Designing a minibinder for a WGR domain-containing protein from Rubellimicrobium

Target sequence: MRFYREHRGFEVHLGEAPRTSDAGGVTWLVRGYGKDRANGVAPSRQEAFTAASAAIDRIEDDPYRFPVNLVGYPRESEGDVVTRDGEVLGRWRMSDDEALEMVEFIPEGADDVLFRDHFIGVLCATIQDWYEGRESR

Starting binder, 83 residues: MSKKELFKEIKELIIELLKYFPNKPEVRELKRDVRNINDGNIKRIKFRLGTIFDEIMYGDYSDSVKKIAKRIAKLVMLLVMQD

Here is the predicted structure of the unmutated complex.
């Protein structure tokens, strides 16, 4: 397998399929978020990349793909914060201070921002740690 | 920490972090930007880091890699709070 091309932040790797494969001559592998996510075989490099891209699109188009999700981000300026299982933890919003360019989290039932960060990945990890910490108490 | 010290540490940590992402197309551009990190390019650097941090924090990466990303995020916060 050799790195071929990127699609939406995922790596697409291509290789030669076994000669006995009925599906064709090219293997493909999608790697993202630190591990292998999908694989297959196709007749050509073009068809392999098309199949790999479709697999990536299915992963990234799932609005609940993470343990904690900011519904509507980045298209909207605010929305629900929801777990993979559909529990609403609170609201997210873009900071009123445009110079800070932060995303803020307000827990369900609260009046005030609990967490804020420039990086939504870090924010969601902080929310997840907080949510899981209170579940174990 | 002074602003100069913050820029230096952010640069060093980003360079270390990017060793884990050799195939990301934005790595070359980000390395170039951080070489001369300053008030004029910090916004672009933050934007480019966002995708990488999402992959780290949502992905199957070691605690040591996640700790580097969290440290960079804290230093960026300190940098912004000095203005």
């Amino acid at each position: 397998m050799r790195f071929y091309r990127e699609h939406r932040g995922f790596e697409v790797h291509l290789g030669e399929a076994p000669r006995t494969s009925d599906a064709g001559g090219v293997t493909w592998l999608v790697r993202g978020y630190g591990k292998d996510r999908a694989n297959g075989v196709a007749p050509s490099r073009q068809e392999a990349f098309t199949a790999a891209s479709a697999a990536i699109d299915r992963i990234e188009d799932d609005p609940y793909r993470f343990p904690v999700n900011l519904v509507g981000y980045p298209r909207e300026s605010e929305g629900d914060v929801v777990t993979r299982d559909g529990e609403v933890l609170g609201r997210w919003r873009m900071s009123d201070d445009e110079a800070l360019e932060m995303v803020e989290f307000i827990p369900e039932g609260a009046d005030d921002v609990l967490f804020r960060d420039h990086f939504i990945g870090v924010l969601c990890a902080t929310i997840q740690d907080w949510y899981e910490g209170r579940e174990s108490r | 920490m002074s602003k100069k010290e913050l820029f230096k540490e952010i640069k060093e940590l980003i360079i270390e972090l990017l060793k884990y992402f050799p195939n990301k197309p934005e790595v070359r551009e980000l390395k170039r930007d951080v070489r001369n990190i300053n008030d004029g390019n910090i916004k672009r650097i933050k934007f480019r880091l966002g995708t990488i941090f999402d992959e780290i924090m949502y992905g199957d990466y070691s605690d040591s890699v996640k700790k580097i990303a969290k440290r960079i995020a804290k230093l960026v916060m300190l940098l912004v709070m000095q203005d």

All structures and binding effects here are computed, and none has been tested experimentally.

Problem: The starting binder is the template, the best design so far. Judge its variant with leucine 49 to isoleucine and glycine 59 to alanine: does predicted binding drop?

Solution: Yes, sharply, so the template stays. Binder Leu49, in helix 3, rests against target Phe119, while Gly59, in the following loop, grazes target Tyr33. The variant has no reliable docking, leaving the cause unclear.

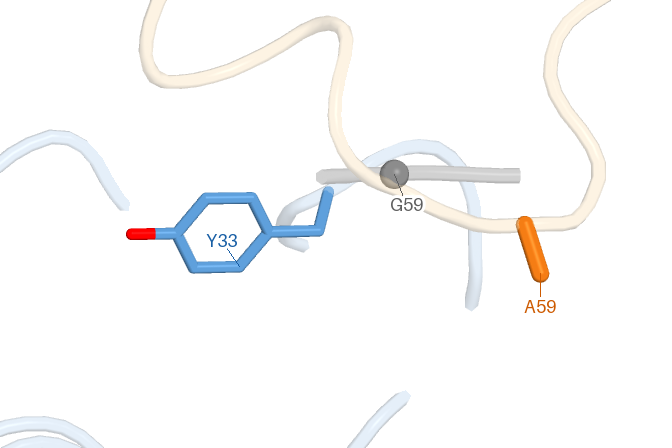
Glycine 59 to alanine near target Tyr33, overlaid on the template's pose, with the old residue gray, the new one orange and the target blue. The close-ups each come from a single predicted structure, whose polar contacts are dashed; the text counts only contacts that most of the models share.

Problem: Give me a call on glutamate 55 to leucine with alanine 73 to serine: keep, cut, or indifferent?

Solution: Indifferent; predicted binding is about flat, and neither is kept. Leu55 in helix 3 still meets target Tyr33. Ser73 in helix 4 retains target Phe119 and Val122 and adds a hydrogen bond to Asp117. The binder shifts, however, losing Asp54's hydrogen bond to target Gly121, so gains and losses may cancel.

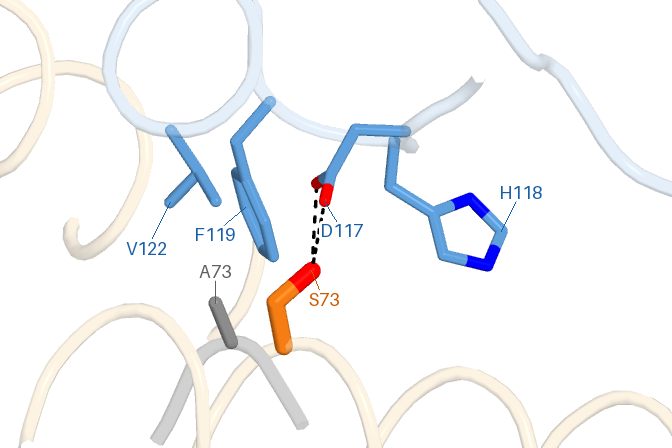
Alanine 73 to serine, with target Asp117, Phe119 and Val122.

Problem: How would you characterise the impact of proline 25 to tryptophan and leucine 49 to phenylalanine on the bound state?

Solution: The modelled bound state is strongly destabilised. Position 25, in helix 2, makes no lasting contact either way. Phe49 loses leucine's contact with target Phe119, suggesting that a ring fits poorly here, though replacing the proline may also matter.

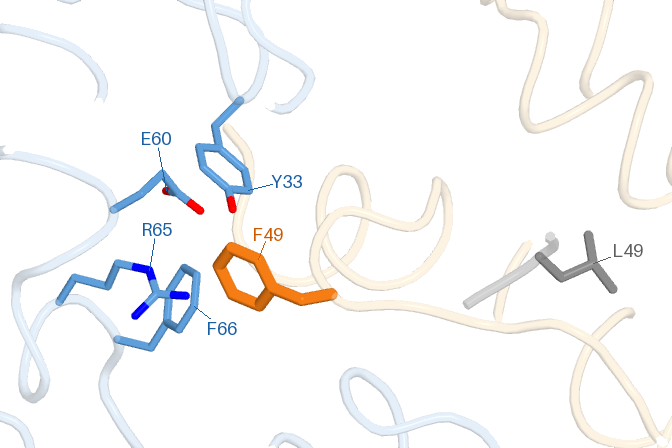
Leucine 49 to phenylalanine, with target Tyr33, Glu60, Arg65 and Phe66, and the template overlaid on the new pose.

Problem: After asparagine 23 to glutamine and glycine 59 to leucine, how well does this binder bind?

Solution: Much less well, by prediction. Loop position 23 still has no stable partner. Leu59 reaches target Lys35, but the binder shifts, pulling its Met57 off target Val122 and Ala125. The loop may need glycine's backbone freedom.

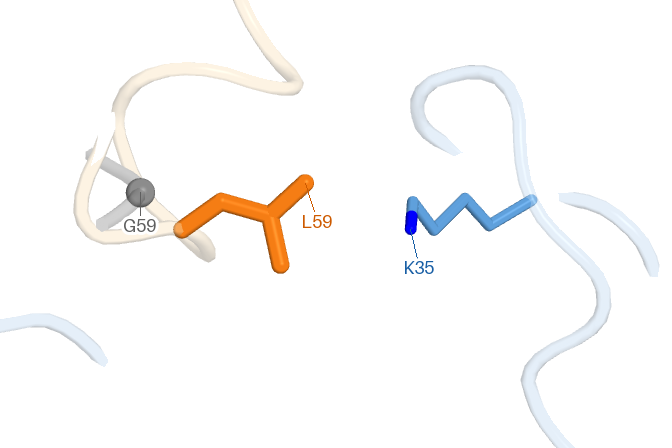
Glycine 59 to leucine beside target Lys35, with the template overlaid on the new pose.

Problem: Consider aspartate 54 to valine and methionine 57 to glutamate. Do they raise, lower, or preserve predicted binding?

Solution: They lower it greatly, leaving no dependable complex. In helix 3, Asp54 hydrogen-bonds to the backbone of target Gly121, and Met57 covers Gly121, Val122 and Ala125. Valine's side chain cannot make that bond, and glutamate brings charge to a nonpolar patch; either could be costly.

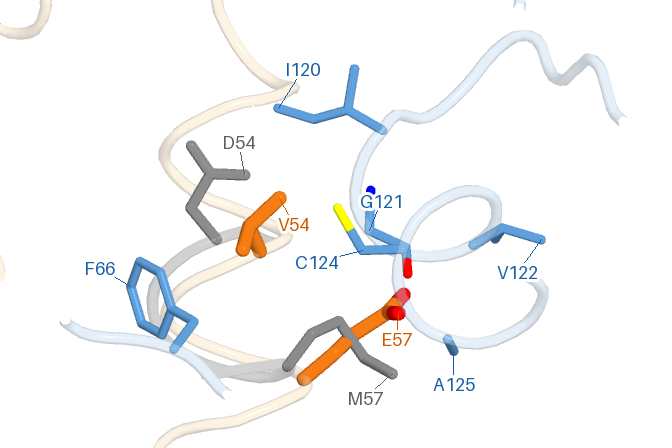
Aspartate 54 to valine and methionine 57 to glutamate, near target Gly121, Val122 and Ala125.

Problem: Predict the direction in which asparagine 23 to histidine and methionine 77 to tyrosine shift affinity.

Solution: Neither direction; affinity is likely about unchanged, and the template stays. His23 gains contact with target Phe3 and Glu11. Tyr77 in helix 4 keeps methionine's contact with target Met102 but loses Asp117, perhaps an even trade.

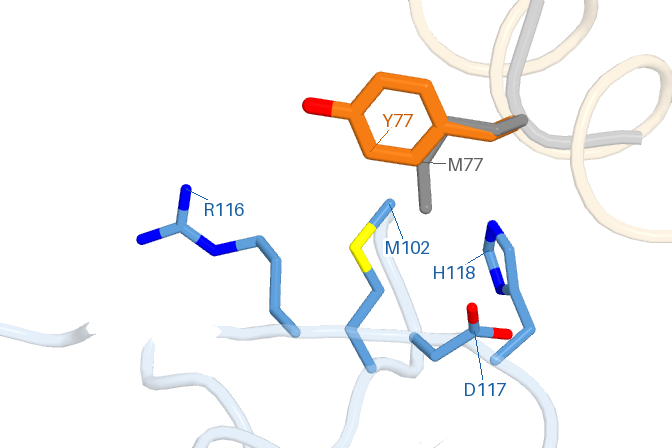
Methionine 77 to tyrosine, with target Met102 and Asp117.

Problem: Judge the variant with aspartate 54 to glutamate and glycine 59 to histidine: does predicted binding drop?

Solution: Yes, steeply, and its placement becomes uncertain. Glutamate keeps the charge but may be too long for the bond to target Gly121. Histidine also replaces the flexible loop glycine, so blame cannot be divided.

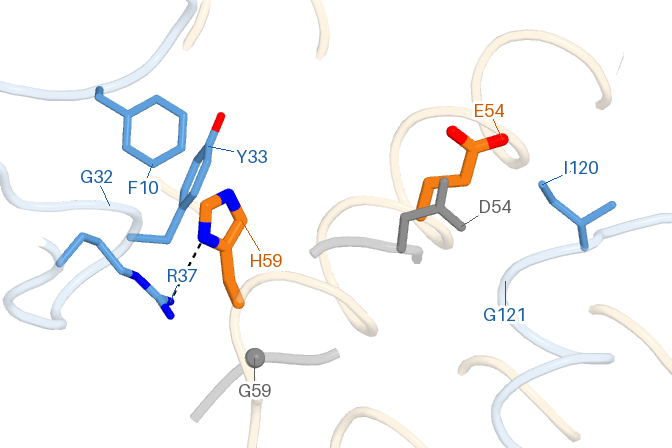
Aspartate 54 to glutamate and glycine 59 to histidine, near target Tyr33 and Gly121.

Problem: Give me a call on asparagine 23 to lysine with tyrosine 58 to leucine: keep, cut, or indifferent?

Solution: Indifferent; predicted binding hardly moves, and neither is adopted. Lys23 finds no regular partner. At the end of helix 3, Leu58 preserves tyrosine's contacts with target Tyr33, Phe66 and Gly121, losing Cys124, while binder Asp60 gains a salt bridge to target Arg37. The aromatic ring appears dispensable.

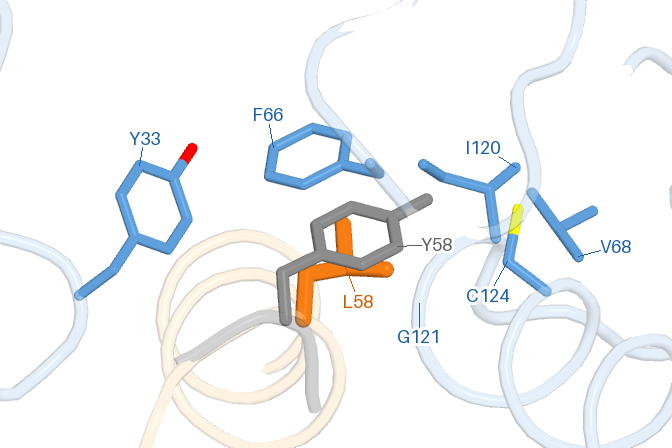
Tyrosine 58 to leucine, with target Tyr33, Phe66, Gly121 and Cys124.

Problem: How do glutamate 55 to isoleucine and tyrosine 61 to histidine affect the bound state?

Solution: Its predicted stability is essentially unaltered, so the template stands. Ile55 still touches target Tyr33, which seems to accept nonpolar or acidic neighbours. In the loop, His61 gives up target Gly34 and only brushes Tyr33. The binder slides, with Met57 exchanging target Val122 and Ala125 for Phe66 and Ile120.

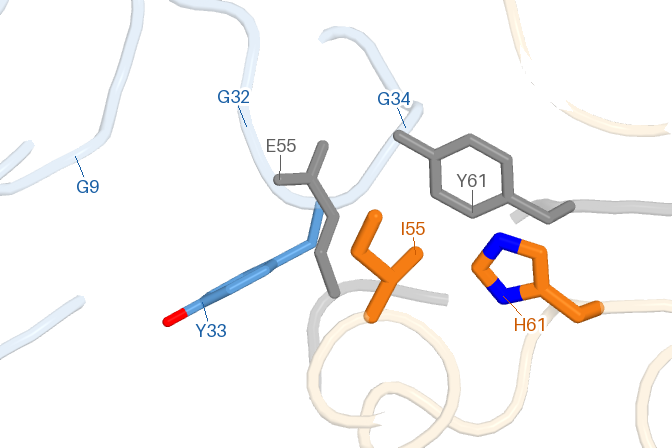
Glutamate 55 to isoleucine and tyrosine 61 to histidine, beside target Tyr33 and Gly34.

Problem: After leucine 49 to tyrosine and valine 76 to isoleucine, how well does this binder bind?

Solution: Probably far less well, with no convincing bound arrangement. Leu49 and helix 4's Val76 both contact target Phe119. Every Leu49 replacement so far accompanies a large decline, which casts suspicion on that position without isolating it.

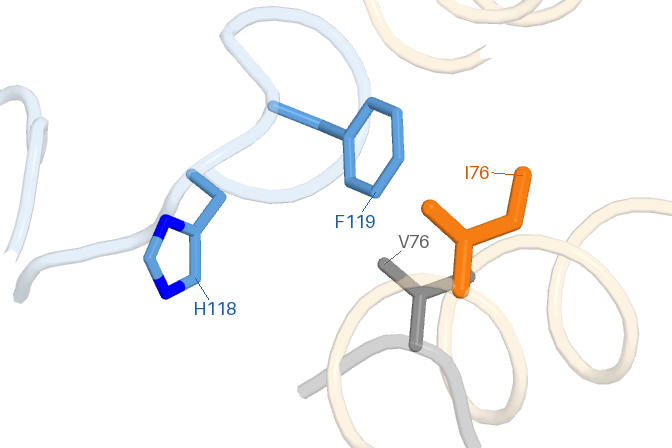
Valine 76 to isoleucine, with target His118 and Phe119.

Problem: Consider lysine 46 to isoleucine, phenylalanine 53 to tyrosine, glutamate 55 to glutamine and valine 80 to alanine. Do they raise, lower, or preserve predicted binding?

Solution: They lower it severely, and no clear docking emerges. Lys46 in helix 3 and Val80 in helix 4 touch target His118, and Glu55 touches Tyr33. Helix 3's Phe53 lies against target Phe119 and Val122. Shorter side chains might uncover His118, and a hydroxyl may suit the nonpolar patch poorly.

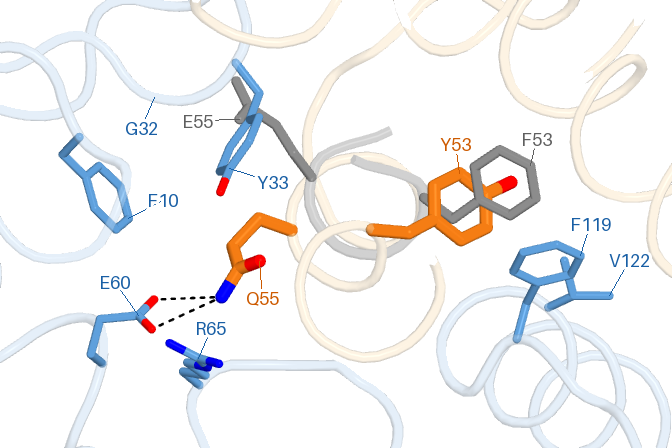
Glutamate 55 to glutamine and phenylalanine 53 to tyrosine, near target Tyr33, Phe119 and Val122.

Problem: Predict the direction in which proline 25 to lysine and aspartate 60 to glutamine shift affinity.

Solution: Downward; affinity likely drops. Lys25 makes no persistent contact. Loop residue Gln60 leans on target Lys35, which aspartate only skims, and binder Lys46 loses target His118. Removing a negative charge near Lys35, or the proline's rigidity, could contribute.

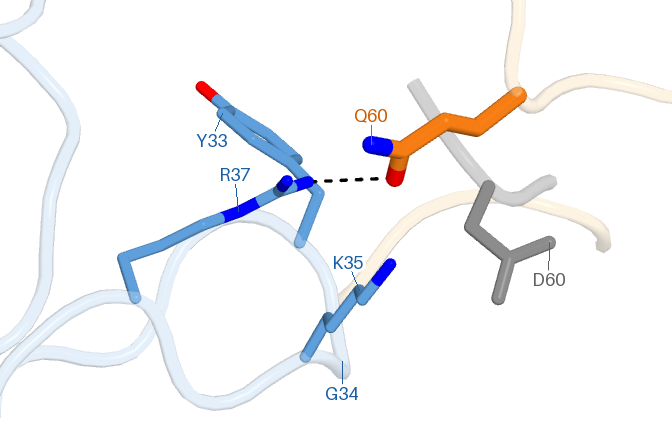
Aspartate 60 to glutamine, with target Tyr33, Lys35 and Arg37.

Problem: Judge the variant with lysine 46 to leucine, phenylalanine 53 to serine, glutamate 55 to lysine and methionine 77 to lysine: does predicted binding drop?

Solution: Yes, heavily, with no trustworthy placement. The original residues touch target His118, Phe119, Tyr33 and Met102, respectively. Serine removes a large hydrophobic surface and Lys77 puts charge beside Met102, both plausible costs among several changes.

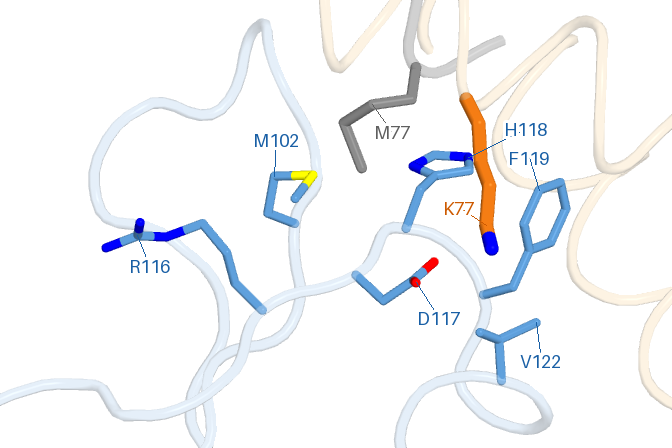
Methionine 77 to lysine, with target Met102, Asp117 and Phe119.

Problem: Give me a call on lysine 24 to methionine, proline 25 to glutamate, phenylalanine 53 to tryptophan and methionine 77 to isoleucine: keep, cut, or indifferent?

Solution: Cut; predicted binding worsens greatly and the docking is doubtful. Lys24 and Pro25 have no fixed target contacts to lose. Trp53 may crowd target Phe119 and Val122, or branched Ile77 may fit poorly against Met102.

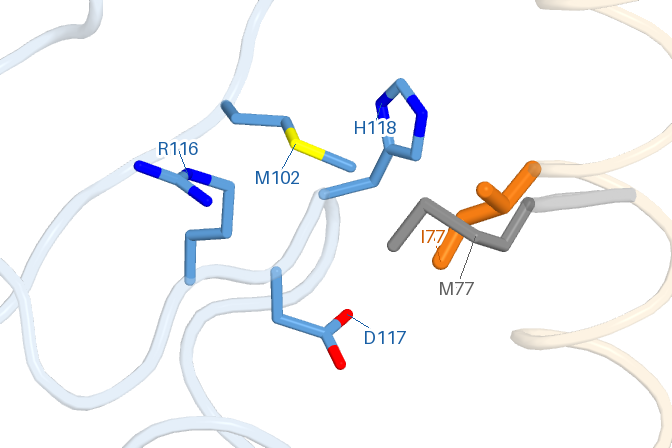
Methionine 77 to isoleucine, beside target Met102 and Asp117.

Problem: How do proline 25 to leucine, phenylalanine 53 to valine, methionine 57 to serine and glycine 59 to valine affect the bound state?

Solution: It is predicted to be greatly destabilised, with no settled geometry. Shrinking binder residues 53 and 57 probably uncovers target Phe119, Val122 and Ala125. Losing the proline and glycine may also disturb the backbone.

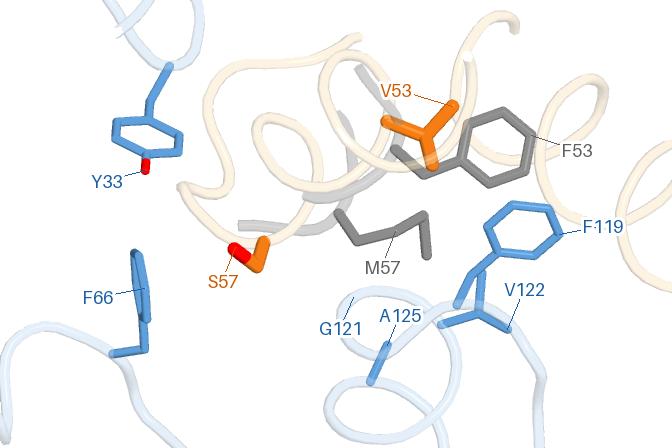
Methionine 57 to serine and phenylalanine 53 to valine, overlaid on the template's pose near target Phe119, Val122 and Ala125.

Problem: After lysine 46 to arginine and tyrosine 58 to alanine, how well does this binder bind?

Solution: Probably better than before, and this variant becomes the template. Arg46 keeps target His118 and adds Phe119 and a salt bridge to Glu101. Ala58 retains target Phe66 and meets Arg65, giving up Tyr33, Gly121 and Cys124. The binder shifts, bringing its Pro22 and Glu26 against target Gly34 and Tyr33. Arginine's broad charged tip and the room freed by alanine may both help.

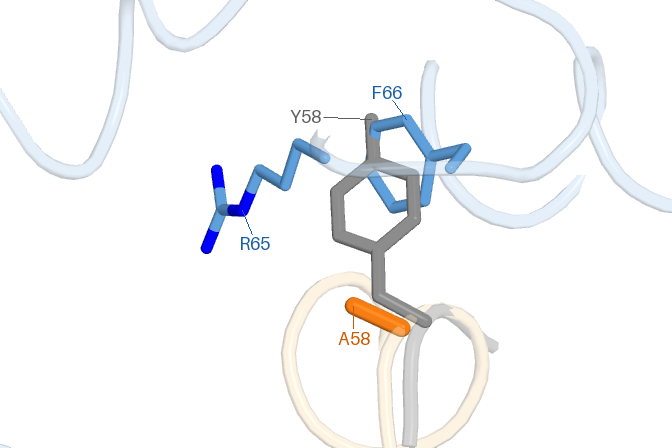
Tyrosine 58 to alanine beside target Arg65 and Phe66, with the previous template overlaid on the new pose.

Problem: Consider threonine 51 to proline, lysine 67 to aspartate, lysine 70 to arginine and valine 76 to phenylalanine. Do they raise, lower, or preserve predicted binding?

Solution: They raise it, and all enter the template. In helix 3, threonine's contacts with target Gly9, Phe10 and Tyr33 give way to proline's light touch on Arg8 and Gly9. In helix 4, position 67 stays without a partner, Arg70 maintains the salt bridge to target Asp129, and Phe76 stays on Phe119. Aromatic packing might help, but the contacts do not explain the gain.

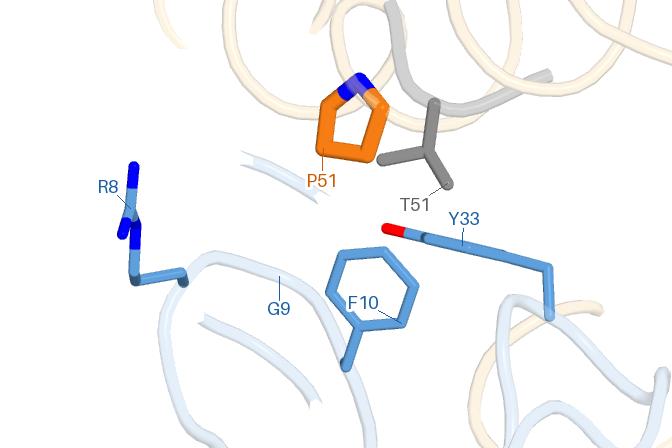
Threonine 51 to proline, with target Arg8, Gly9, Phe10 and Tyr33.

Problem: Predict the direction in which lysine 24 to arginine and glutamate 26 to isoleucine shift affinity.

Solution: Upward; affinity likely rises, and both are kept. Loop residue Arg24 remains near the like-charged target Arg31 but now packs against it, hydrogen-bonds to the Gly32 backbone and forms a salt bridge with Asp36. In helix 2, Ile26 removes an acid beside target Glu11, contacts Glu6, Glu11 and Tyr33, and bonds to Glu11 through its backbone. Reduced repulsion and added bonds plausibly outweigh binder Arg46's lost hydrogen bond to target His118.

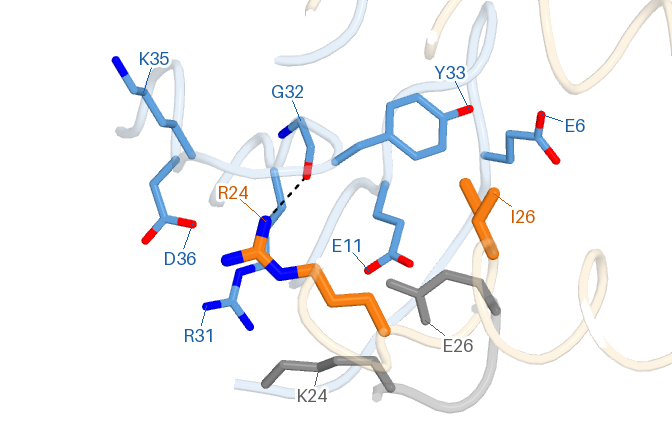
Glutamate 26 to isoleucine and lysine 24 to arginine, with target Glu6, Glu11, Arg31, Gly32, Tyr33 and Asp36.

This last template is the best design overall, with a confidently modelled interface and much better predicted binding than the start: MSKKELFKEIKELIIELLKYFPNRPIVRELKRDVRNINDGNIKRIRFRLGPIFDEIMAGDYSDSVKDIARRIAKLFMLLVMQD

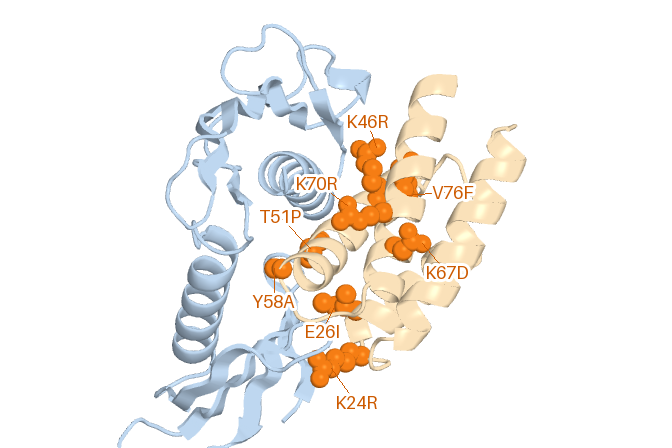
The final complex, with the target pale blue, the binder pale orange and side chains that differ from the start as orange spheres.

The predictions favor hydrophobic cover for the target's patch around Phe119, Val122 and Ala125, supplied by binder Leu49, Phe53, Met57, Ala73 and Phe76, with Met77 and Val80 extending it to target Met102 and His118. Around this patch they favor complementary charges: binder Lys43 and Arg46 for target Glu101, Arg70 for Asp129, and Asp54 for Arg65 and the Gly121 backbone. Near target Glu11, Tyr33 and Asp36, they favor arginine at binder position 24 with a nonpolar residue at 26. A small side chain suffices at 58, and position 55 tolerates leucine or isoleucine.

The predictions argue against replacing binder Pro25, Leu49, Phe53, Asp54, Met57 or Gly59, and particularly against charged or small polar residues on the hydrophobic patch. Every variant carries several substitutions, so these preferences are inferences from combinations.